# Fitting a nanobody to a charged helical site on a DUF1285 protein

A binder at this site had to cover small nonpolar patches set among long, charged side chains, while giving partners to any polar groups it shut away from water. The target was a DUF1285 domain-containing protein from Caulobacteraceae, and the binder was a nanobody.

Target sequence: MTDQTSNGGLSAVAKAANQAAIQAPGRGLPPVHLWNPEHCGDIDIVIRRDGVWMHEGSPIGRKELVRLFSTVLRKDPDGYHLVTPVEKLKIAVEDL

Starting nanobody: QVQLQESGGGLVQAGGSLRLSCAASGRTDDIFYVGWFRKAPGKEREFVAAIWLPIDDTYYADSVKGRFAFSRDNAKNTVYLQMNSLKPEDTAVYYCVASVYPGGYRVLESDYDYWGQGTQVTVSS

Structure prediction before any mutation:
């Protein structure tokens, strides 16, 4: 599958998350709690109450991508982020 | 627990093409990488190609770049390896492999926990 549109803005984040997973000790999760990247931004991702991940108003349909992003999800005092060694991207998570 | 079943091997003349299939069953939602290794007579088993499923990012050994290409059918939990411009040196048993770990570049045998039984590809001159 070569659908660049569905992976456009998300592909860079996915590659950063892959590089983050390389740093995981053994076969564990990436050590996102150790990272304090200087670059902070936002990405239009919403995790709905029903668990569906949305990007720019549409469901992220590729399940492997959603699973990858879940490995770098972190809750900070100011909200949820996808965290890699190089950047921290704020996302929205719907309240219960 | 993941099971992998290869198909599509066979005998082909040099310059010809074959398409290998790798069908996955079991806990397929856990798979992040699918790949191929091959074992030729008198040689050690070697990495051929891999696909990283989150964005379908692919990597190929130098000896097959430009000749081999991945595709996938999500409805069937199947990946395909299209092998074009085949050479006698491509003759080998081809093994489908899978990894459930998201990170890293997966070129080592130890990176893959799940292995198919192999399918023979023979390229005659």
């Amino acid at each position: 599958m070569t659908d660049q549109t569905s992976n456009g803005g998300l592909s860079a984040v996915a590659k950063a998350a892959n590089q983050a997973a390389i740093q995981a000790p053994g076969r564990g999760l990436p050590p996102v709690h150790l990272w304090n990247p200087e670059h902070c931004g936002d990405i239009d991702i919403v995790i709905r109450r029903d668990g569906v991940w949305m990007h720019e108003g549409s469901p992220i349909g590729r399940k492997e991508l959603v699973r990858l992003f879940s490995t770098v999800l972190r809750k900070d005092p100011d909200g949820y982020h996808l965290v890699t060694p190089v950047e921290k991207l704020k996302i929205a998570v719907e309240d219960l | 627990q993941v099971q992998l079943q290869e198909s599509g091997g066979g005998l082909v003349q040099a310059g010809g093409s074959l398409r290998l299939s790798c069908a996955a069953s079991g806990r397929t939602d856990d798979i992040f990488y699918v790949g191929w290794f091959r074992k030729a007579p008198g040689k050690e088993r070697e990495f051929v190609a891999a696909i990283w499923l989150p964005i379908d990012d692919t990597y190929y050994a130098d000896s097959v770049k430009g000749r081999f290409a991945f595709s996938r059918d999500n409805a069937k939990n199947t990946v395909y390896l299209q092998m074009n411009s085949l050479k006698p040196e491509d003759t080998a048993v081809y093994y489908c492999v899978a990894s459930v770990y998201p990170g890293g570049y997966r070129v080592l045998e130890s990176d893959y926990d799940y292995w198919g039984q192999g399918t023979q590809v023979t390229v005659s001159s």

Nanobody numbering runs sequentially along the chain and follows no antibody scheme. The site comprised two helical stretches of the target, around N18 and L68, and loop residues including R27 and R62. All structures and outcomes here were computed, and none was measured in a laboratory.

## Trial 1: I55N/Y101Q

In the nanobody's CDR2, I55 lay against target S11 and K15, while Y101 in CDR3 rested on target R27 and hydrogen-bonded to it. Predicted affinity fell far below that of the starting design, which was kept.

The variant could not be placed reliably on the target. Asparagine offers less nonpolar surface than isoleucine, and glutamine lacks tyrosine's ring, but the paired substitutions left the cause unresolved.

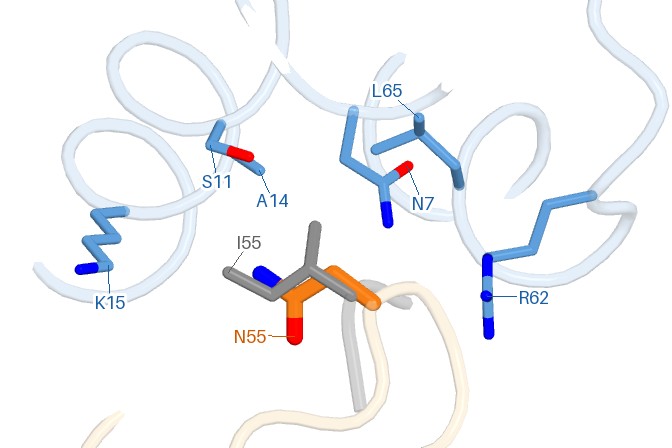
I55N laid onto the earlier pose near target S11, A14 and K15, with the old side chain gray, the new one orange and target residues blue. Throughout, dashed lines are the polar contacts of just the one model drawn; a bond that most other predictions lack is treated as absent in the text.

## Trial 2: W52F

The CDR2 residue W52 contacted target A14, N18 and L68. The effect of W52F on predicted binding was strongly positive, and this became the best design so far.

F52 kept N18 and L68, while binder I55 took over contact with A14. Binder P102 gained target A21 and L68, although binder P54 lost a backbone hydrogen bond to target R62. The smaller ring may have let neighboring residues settle closer to the helices.

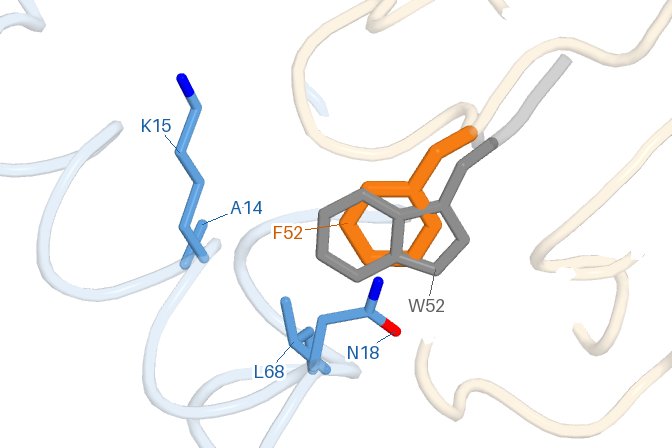
W52F beside target A14, K15, N18 and L68.

## Trial 3: F52L

The new F52 sat against target N18 and L68. Under F52L, the modelled interface became much weaker, so phenylalanine stayed.

No dependable binding arrangement emerged. Leucine is also hydrophobic, which suggested that this space needed the breadth or flatness of a ring as well.

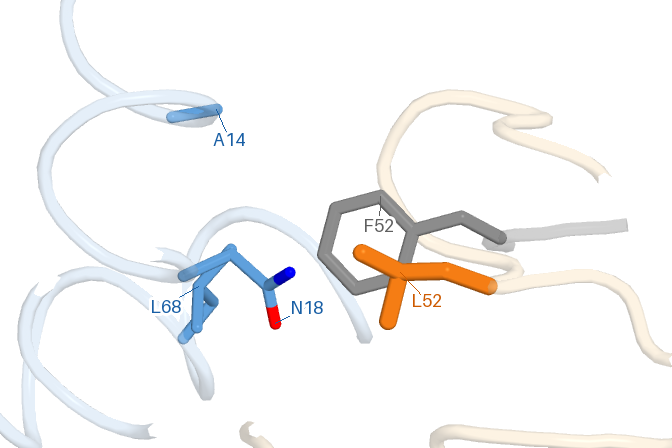
F52L beside target A14, N18 and L68.

## Trial 4: S110Q

S110, in CDR3, only grazed target R27. Predicted affinity stayed about level with the best design so far, and the substitution was not retained.

Q110 found no lasting partner, as might be expected at the rim of an interface. Binder D30 lost a salt bridge to target R67 at no evident cost.

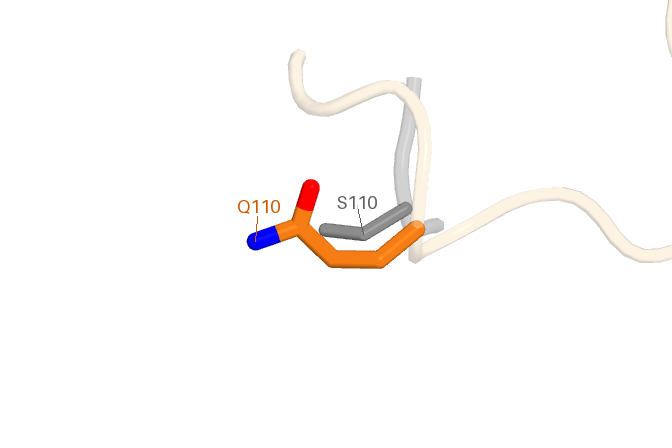
S110Q, with no target residue close enough to be drawn.

## Trial 5: Y33S

Y33, in CDR1, hydrogen-bonded to target N18. The computed effect of Y33S on binding was strongly negative, and tyrosine was kept.

Serine also carries a hydroxyl, but was probably too short to reach. Binder G104 lost its backbone-to-backbone hydrogen bond with N18 too, and binder I55 and P102 lost target A14 and L68, respectively. The tyrosine may therefore have braced the neighboring loops.

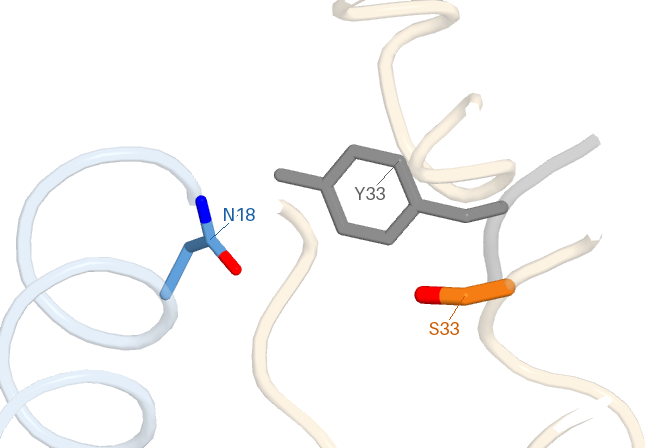
Y33S near target N18.

## Trial 6: D57R/Y101Q

D57 in CDR2 brushed target K15, and binder Y101 lay along target R27. With both replaced, the predicted interface weakened greatly, and the pair was discarded.

The model found no convincing placement. Arginine put a positive charge near K15, so repulsion was plausible, though its contribution could not be separated from that of Y101Q.

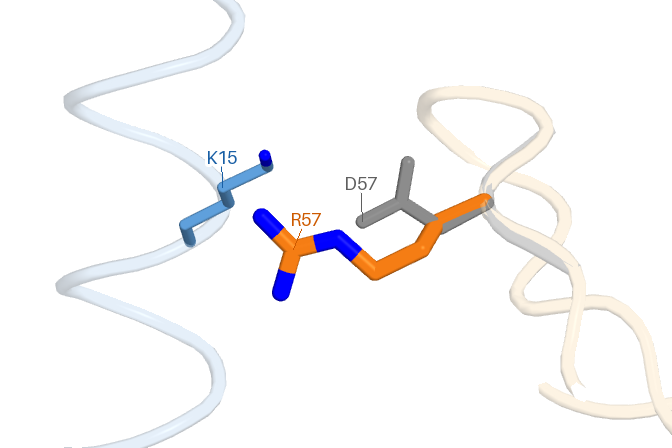
D57R laid onto the earlier pose near target K15.

## Trial 7: G103S

The backbone of G103, in CDR3, hydrogen-bonded to target N18. Predicted affinity declined sharply from the best design so far, so glycine remained.

S103 touched target A21 and no longer made that bond. Binder P102 traded A21 for target P30 and a backbone bond to N18, binder Y101 reached target G28, and the salt bridge from binder D30 disappeared. Adding a side chain apparently shifted the loop into a less favorable fit, despite the new contacts.

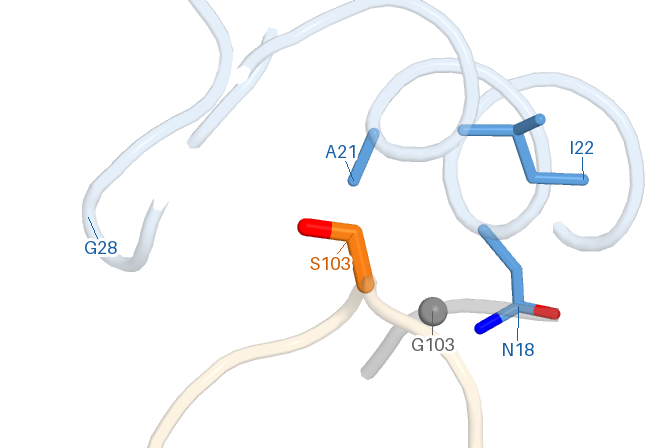
G103S among target N18, A21, I22 and G28.

## Trial 8: L53Y/P102Q

L53 in CDR2 contacted target E64 and bonded through its backbone to target R62, while P102 in CDR3 covered target A21 and L68. The effect on predicted binding was negative, and neither substitution was kept.

Y53 preserved the old contacts, and Q102 kept its own while adding a hydrogen bond to target T71. These contacts did not explain the decline. Losing proline's rigidity or accommodating tyrosine's bulk may have carried a cost.

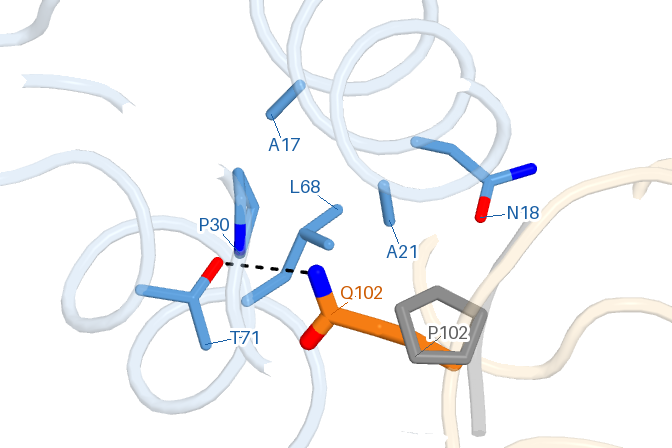
P102Q near target A21, L68 and T71.

## Trial 9: D57Y

Binder D57 made only glancing contact with target K15. Under D57Y, the interface was predicted to become much weaker, so aspartate stayed.

Y57 had no consistent target contact, and binder I55 lost target A14. Both replacements tried at position 57 removed a negative charge and added bulk. Aspartate may have attracted K15 from a distance or helped shape CDR2.

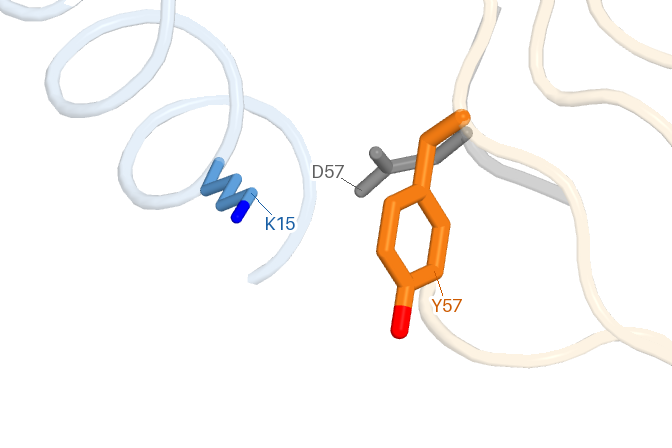
D57Y near target K15.

## Trial 10: D113E

D113, in CDR3, formed a salt bridge with target R27. Computed affinity showed no real departure from the best design so far, and D113 remained.

The longer glutamate kept the charge but had no steady partner. The bridge therefore seemed to contribute little, as is common for charge pairs exposed to water.

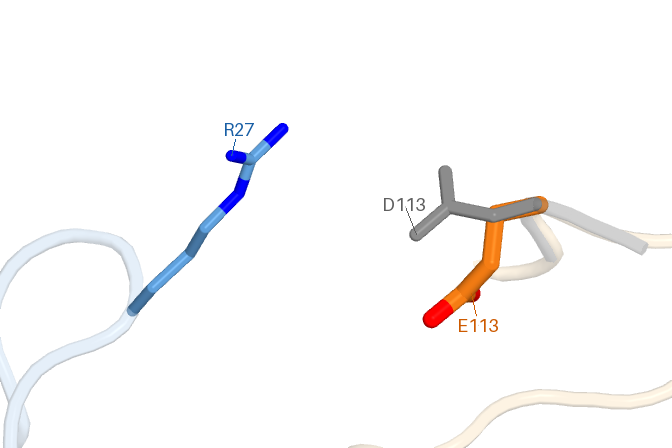
D113E near target R27.

## Trial 11: D56N/P102Q

D56 in CDR2 formed a salt bridge with target R62, and binder P102 contacted target A21 and L68. The predicted effect on binding was strongly negative, and the pair was dropped.

The variant's position on the target was uncertain. Asparagine preserves aspartate's shape without its charge, so weaker attraction to R62 was a plausible contributor. P102Q was never tested alone, however, and its share remained unknown.

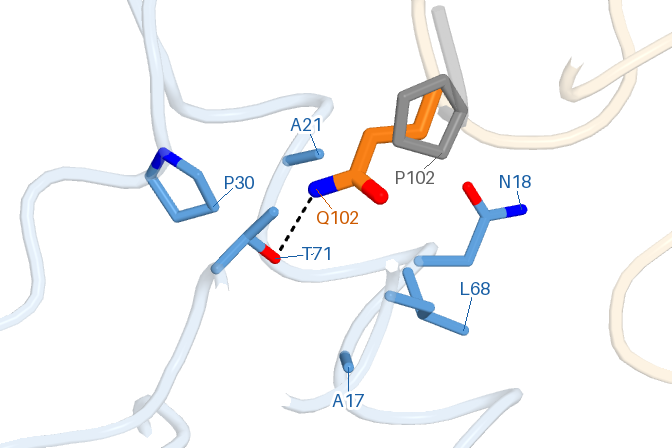
P102Q near target N18, A21, L68 and T71.

## Trial 12: F52H/I55Q

Binder F52 touched target N18 and L68, and binder I55 touched target A14 and K15. Under F52H/I55Q, the modelled interface became far weaker, and both earlier residues stayed.

No reliable complex was obtained. Both substitutions brought polar groups onto a largely nonpolar contact, where shedding water may have cost more than it returned.

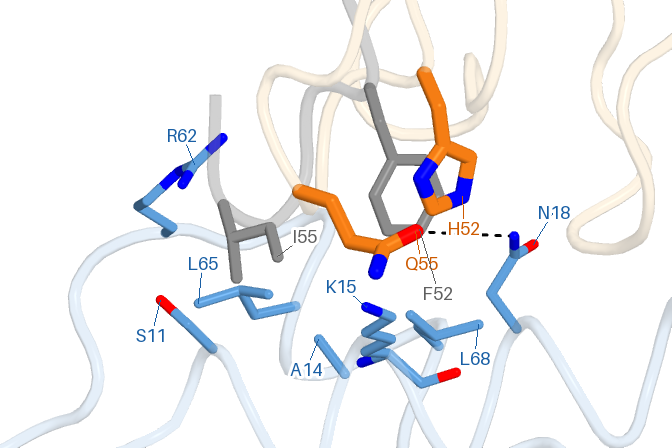
F52H/I55Q near target A14, K15, N18 and L68.

## Trial 13: D29Y

D29, in CDR1, made a salt bridge with target K63 and a backbone hydrogen bond to target R67. Predicted affinity declined from the best design so far, so aspartate was retained.

Y29 kept the backbone bond and leaned against both basic residues. That contact apparently could not make up for the missing negative charge.

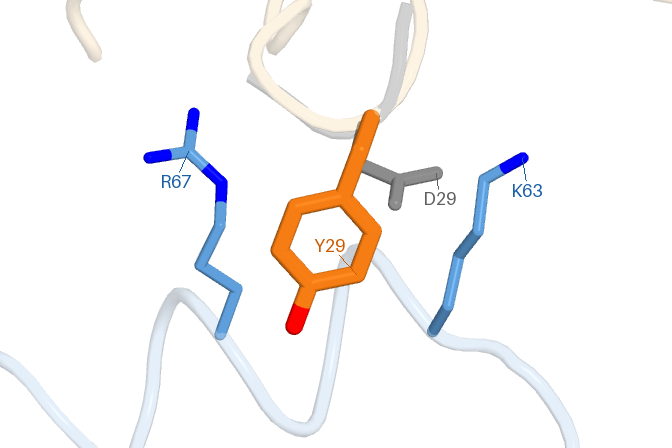
D29Y beside target K63 and R67.

## Trial 14: P54V

P54, in CDR2, nestled against target E64, L65 and L68. The effect of P54V on computed binding was strongly negative, and proline stayed.

The model could not dock this variant with any certainty. Valine is similarly small and nonpolar, so proline's ring shape or its restraint of the backbone probably mattered.

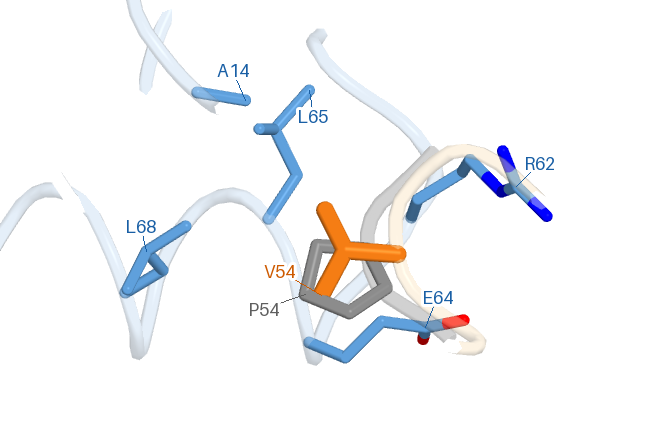
P54V near target E64, L65 and L68.

## Trial 15: I31N/Y101Q

I31 in CDR1 just reached target E64, and binder Y101 rested against target R27. Under I31N/Y101Q, the predicted interface became stronger, making this the best design so far.

N31 lightly touched target E64 and R67, Q101 still lay against R27, and binder D30 lost its salt bridge to R67. The contacts offered no clear explanation, although asparagine may have suited the charged surroundings better than isoleucine. Neither substitution could be credited alone. Y101Q was evidently acceptable here, which cast more suspicion on its partners in trials 1 and 6.

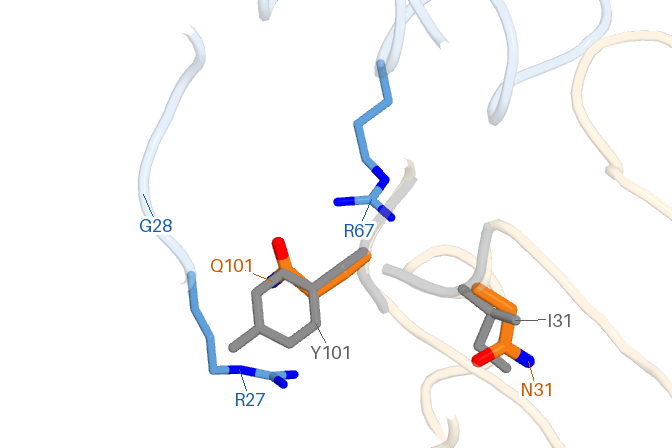
I31N/Y101Q near target R27, G28 and R67.

## Trial 16: F52W/V100L

Binder F52 contacted target N18 and L68, while V100 in CDR3 skimmed target R27 and R67. Predicted affinity dropped far below the best design so far, and the pair was rejected.

W52 regained target A14, L100 made no persistent contact, and binder G104 lost its backbone-to-backbone bond with N18. The result agreed with trial 2 in suggesting that tryptophan was too large, though V100L may have contributed.

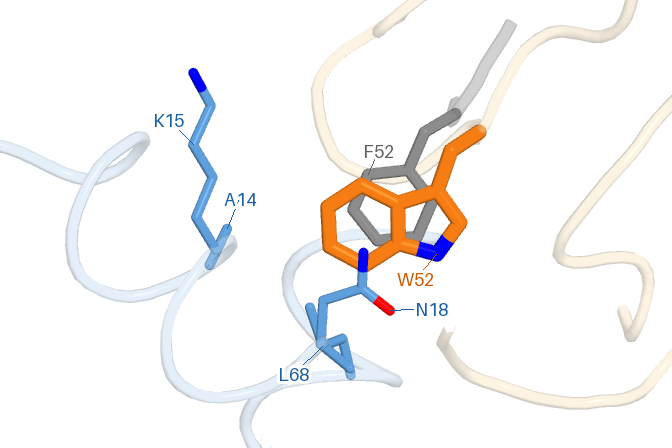
F52W beside target A14, K15, N18 and L68.

## Trial 17: F52L/G103R

Binder F52 lay against target N18 and L68, and the backbone of binder G103 bonded to N18. The predicted effect on binding was strongly negative, so neither substitution was carried forward.

No trustworthy arrangement was found. F52L alone had already been very damaging in the model. Arginine may also have crowded position 103, where even serine had been unfavorable.

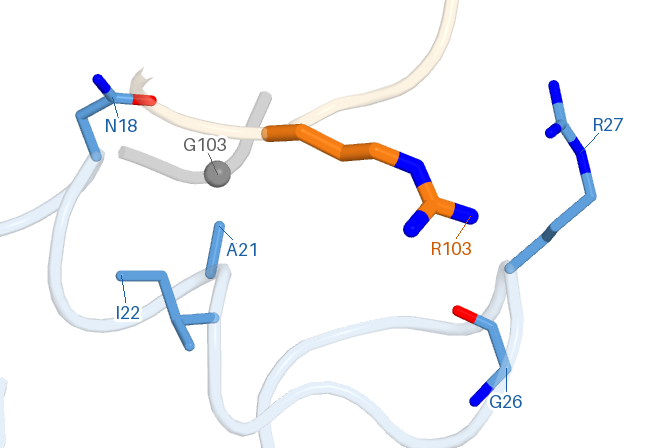
G103R laid onto the earlier pose near target N18, A21, I22 and R27.

## Trial 18: D29N/F52Y

Binder D29 paired with target K63 and bonded through its backbone to target R67, while binder F52 met target N18 and L68. Under D29N/F52Y, the computed interface became much weaker, and the pair was set aside.

The binding orientation was left undefined. D29N removed a charge that had seemed useful in trial 13, and F52Y added a hydroxyl where space appeared limited. Either could have been responsible.

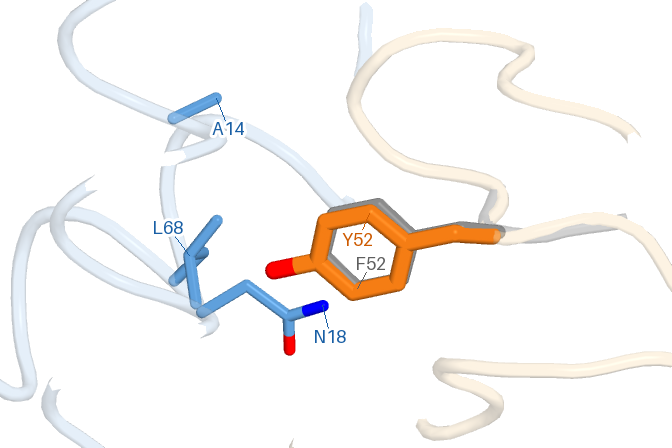
F52Y laid onto the earlier pose near target A14, N18 and L68.

## The resulting design

The overall best design came from trial 15 and carried I31N/W52F/Y101Q. It was predicted to bind far better than the starting nanobody, although confidence in its modelled interface was only moderate.

Final nanobody: QVQLQESGGGLVQAGGSLRLSCAASGRTDDNFYVGWFRKAPGKEREFVAAIFLPIDDTYYADSVKGRFAFSRDNAKNTVYLQMNSLKPEDTAVYYCVASVQPGGYRVLESDYDYWGQGTQVTVSS

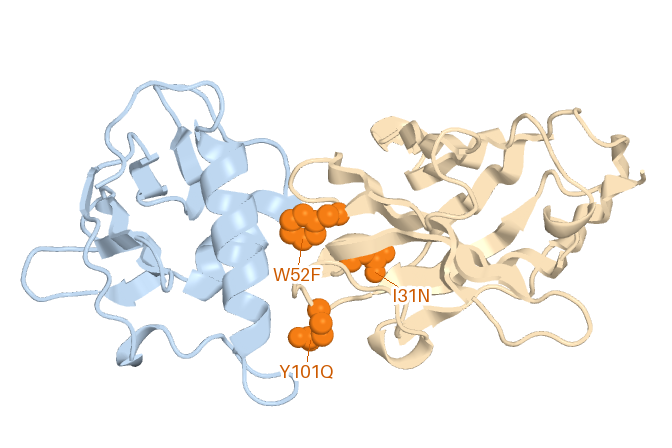
The final complex, with the target pale blue, the nanobody pale orange and side chains that differ from the start as orange spheres.

## What this target wants from a binder

The predictions favored close, nonpolar coverage of target L68, supplied by binder F32, F52, P54 and P102, with I55 against the other helix. Single substitutions gave the clearest support to phenylalanine at 52, over both tryptophan and leucine, and to proline at 54. Evidence for keeping I55 and P102 came only from pairs, and F32 was not varied.

Target N18 was best served by the long reach of binder Y33 and the backbones of binder G103 and G104. Around this center, the predictions favored binder aspartates at 29, facing target K63, and at 57, near target K15, and more tentatively at 56, facing target R62. Binder N31 and Q101 were favored as a pair, while positions 110 and 113 tolerated the substitutions tried.

The predictions argued against shortening binder Y33, adding a side chain at 103, bringing polar groups into the nonpolar center, or removing the aspartates facing target K15, R62 and K63. Extra contacts did not by themselves improve predicted binding.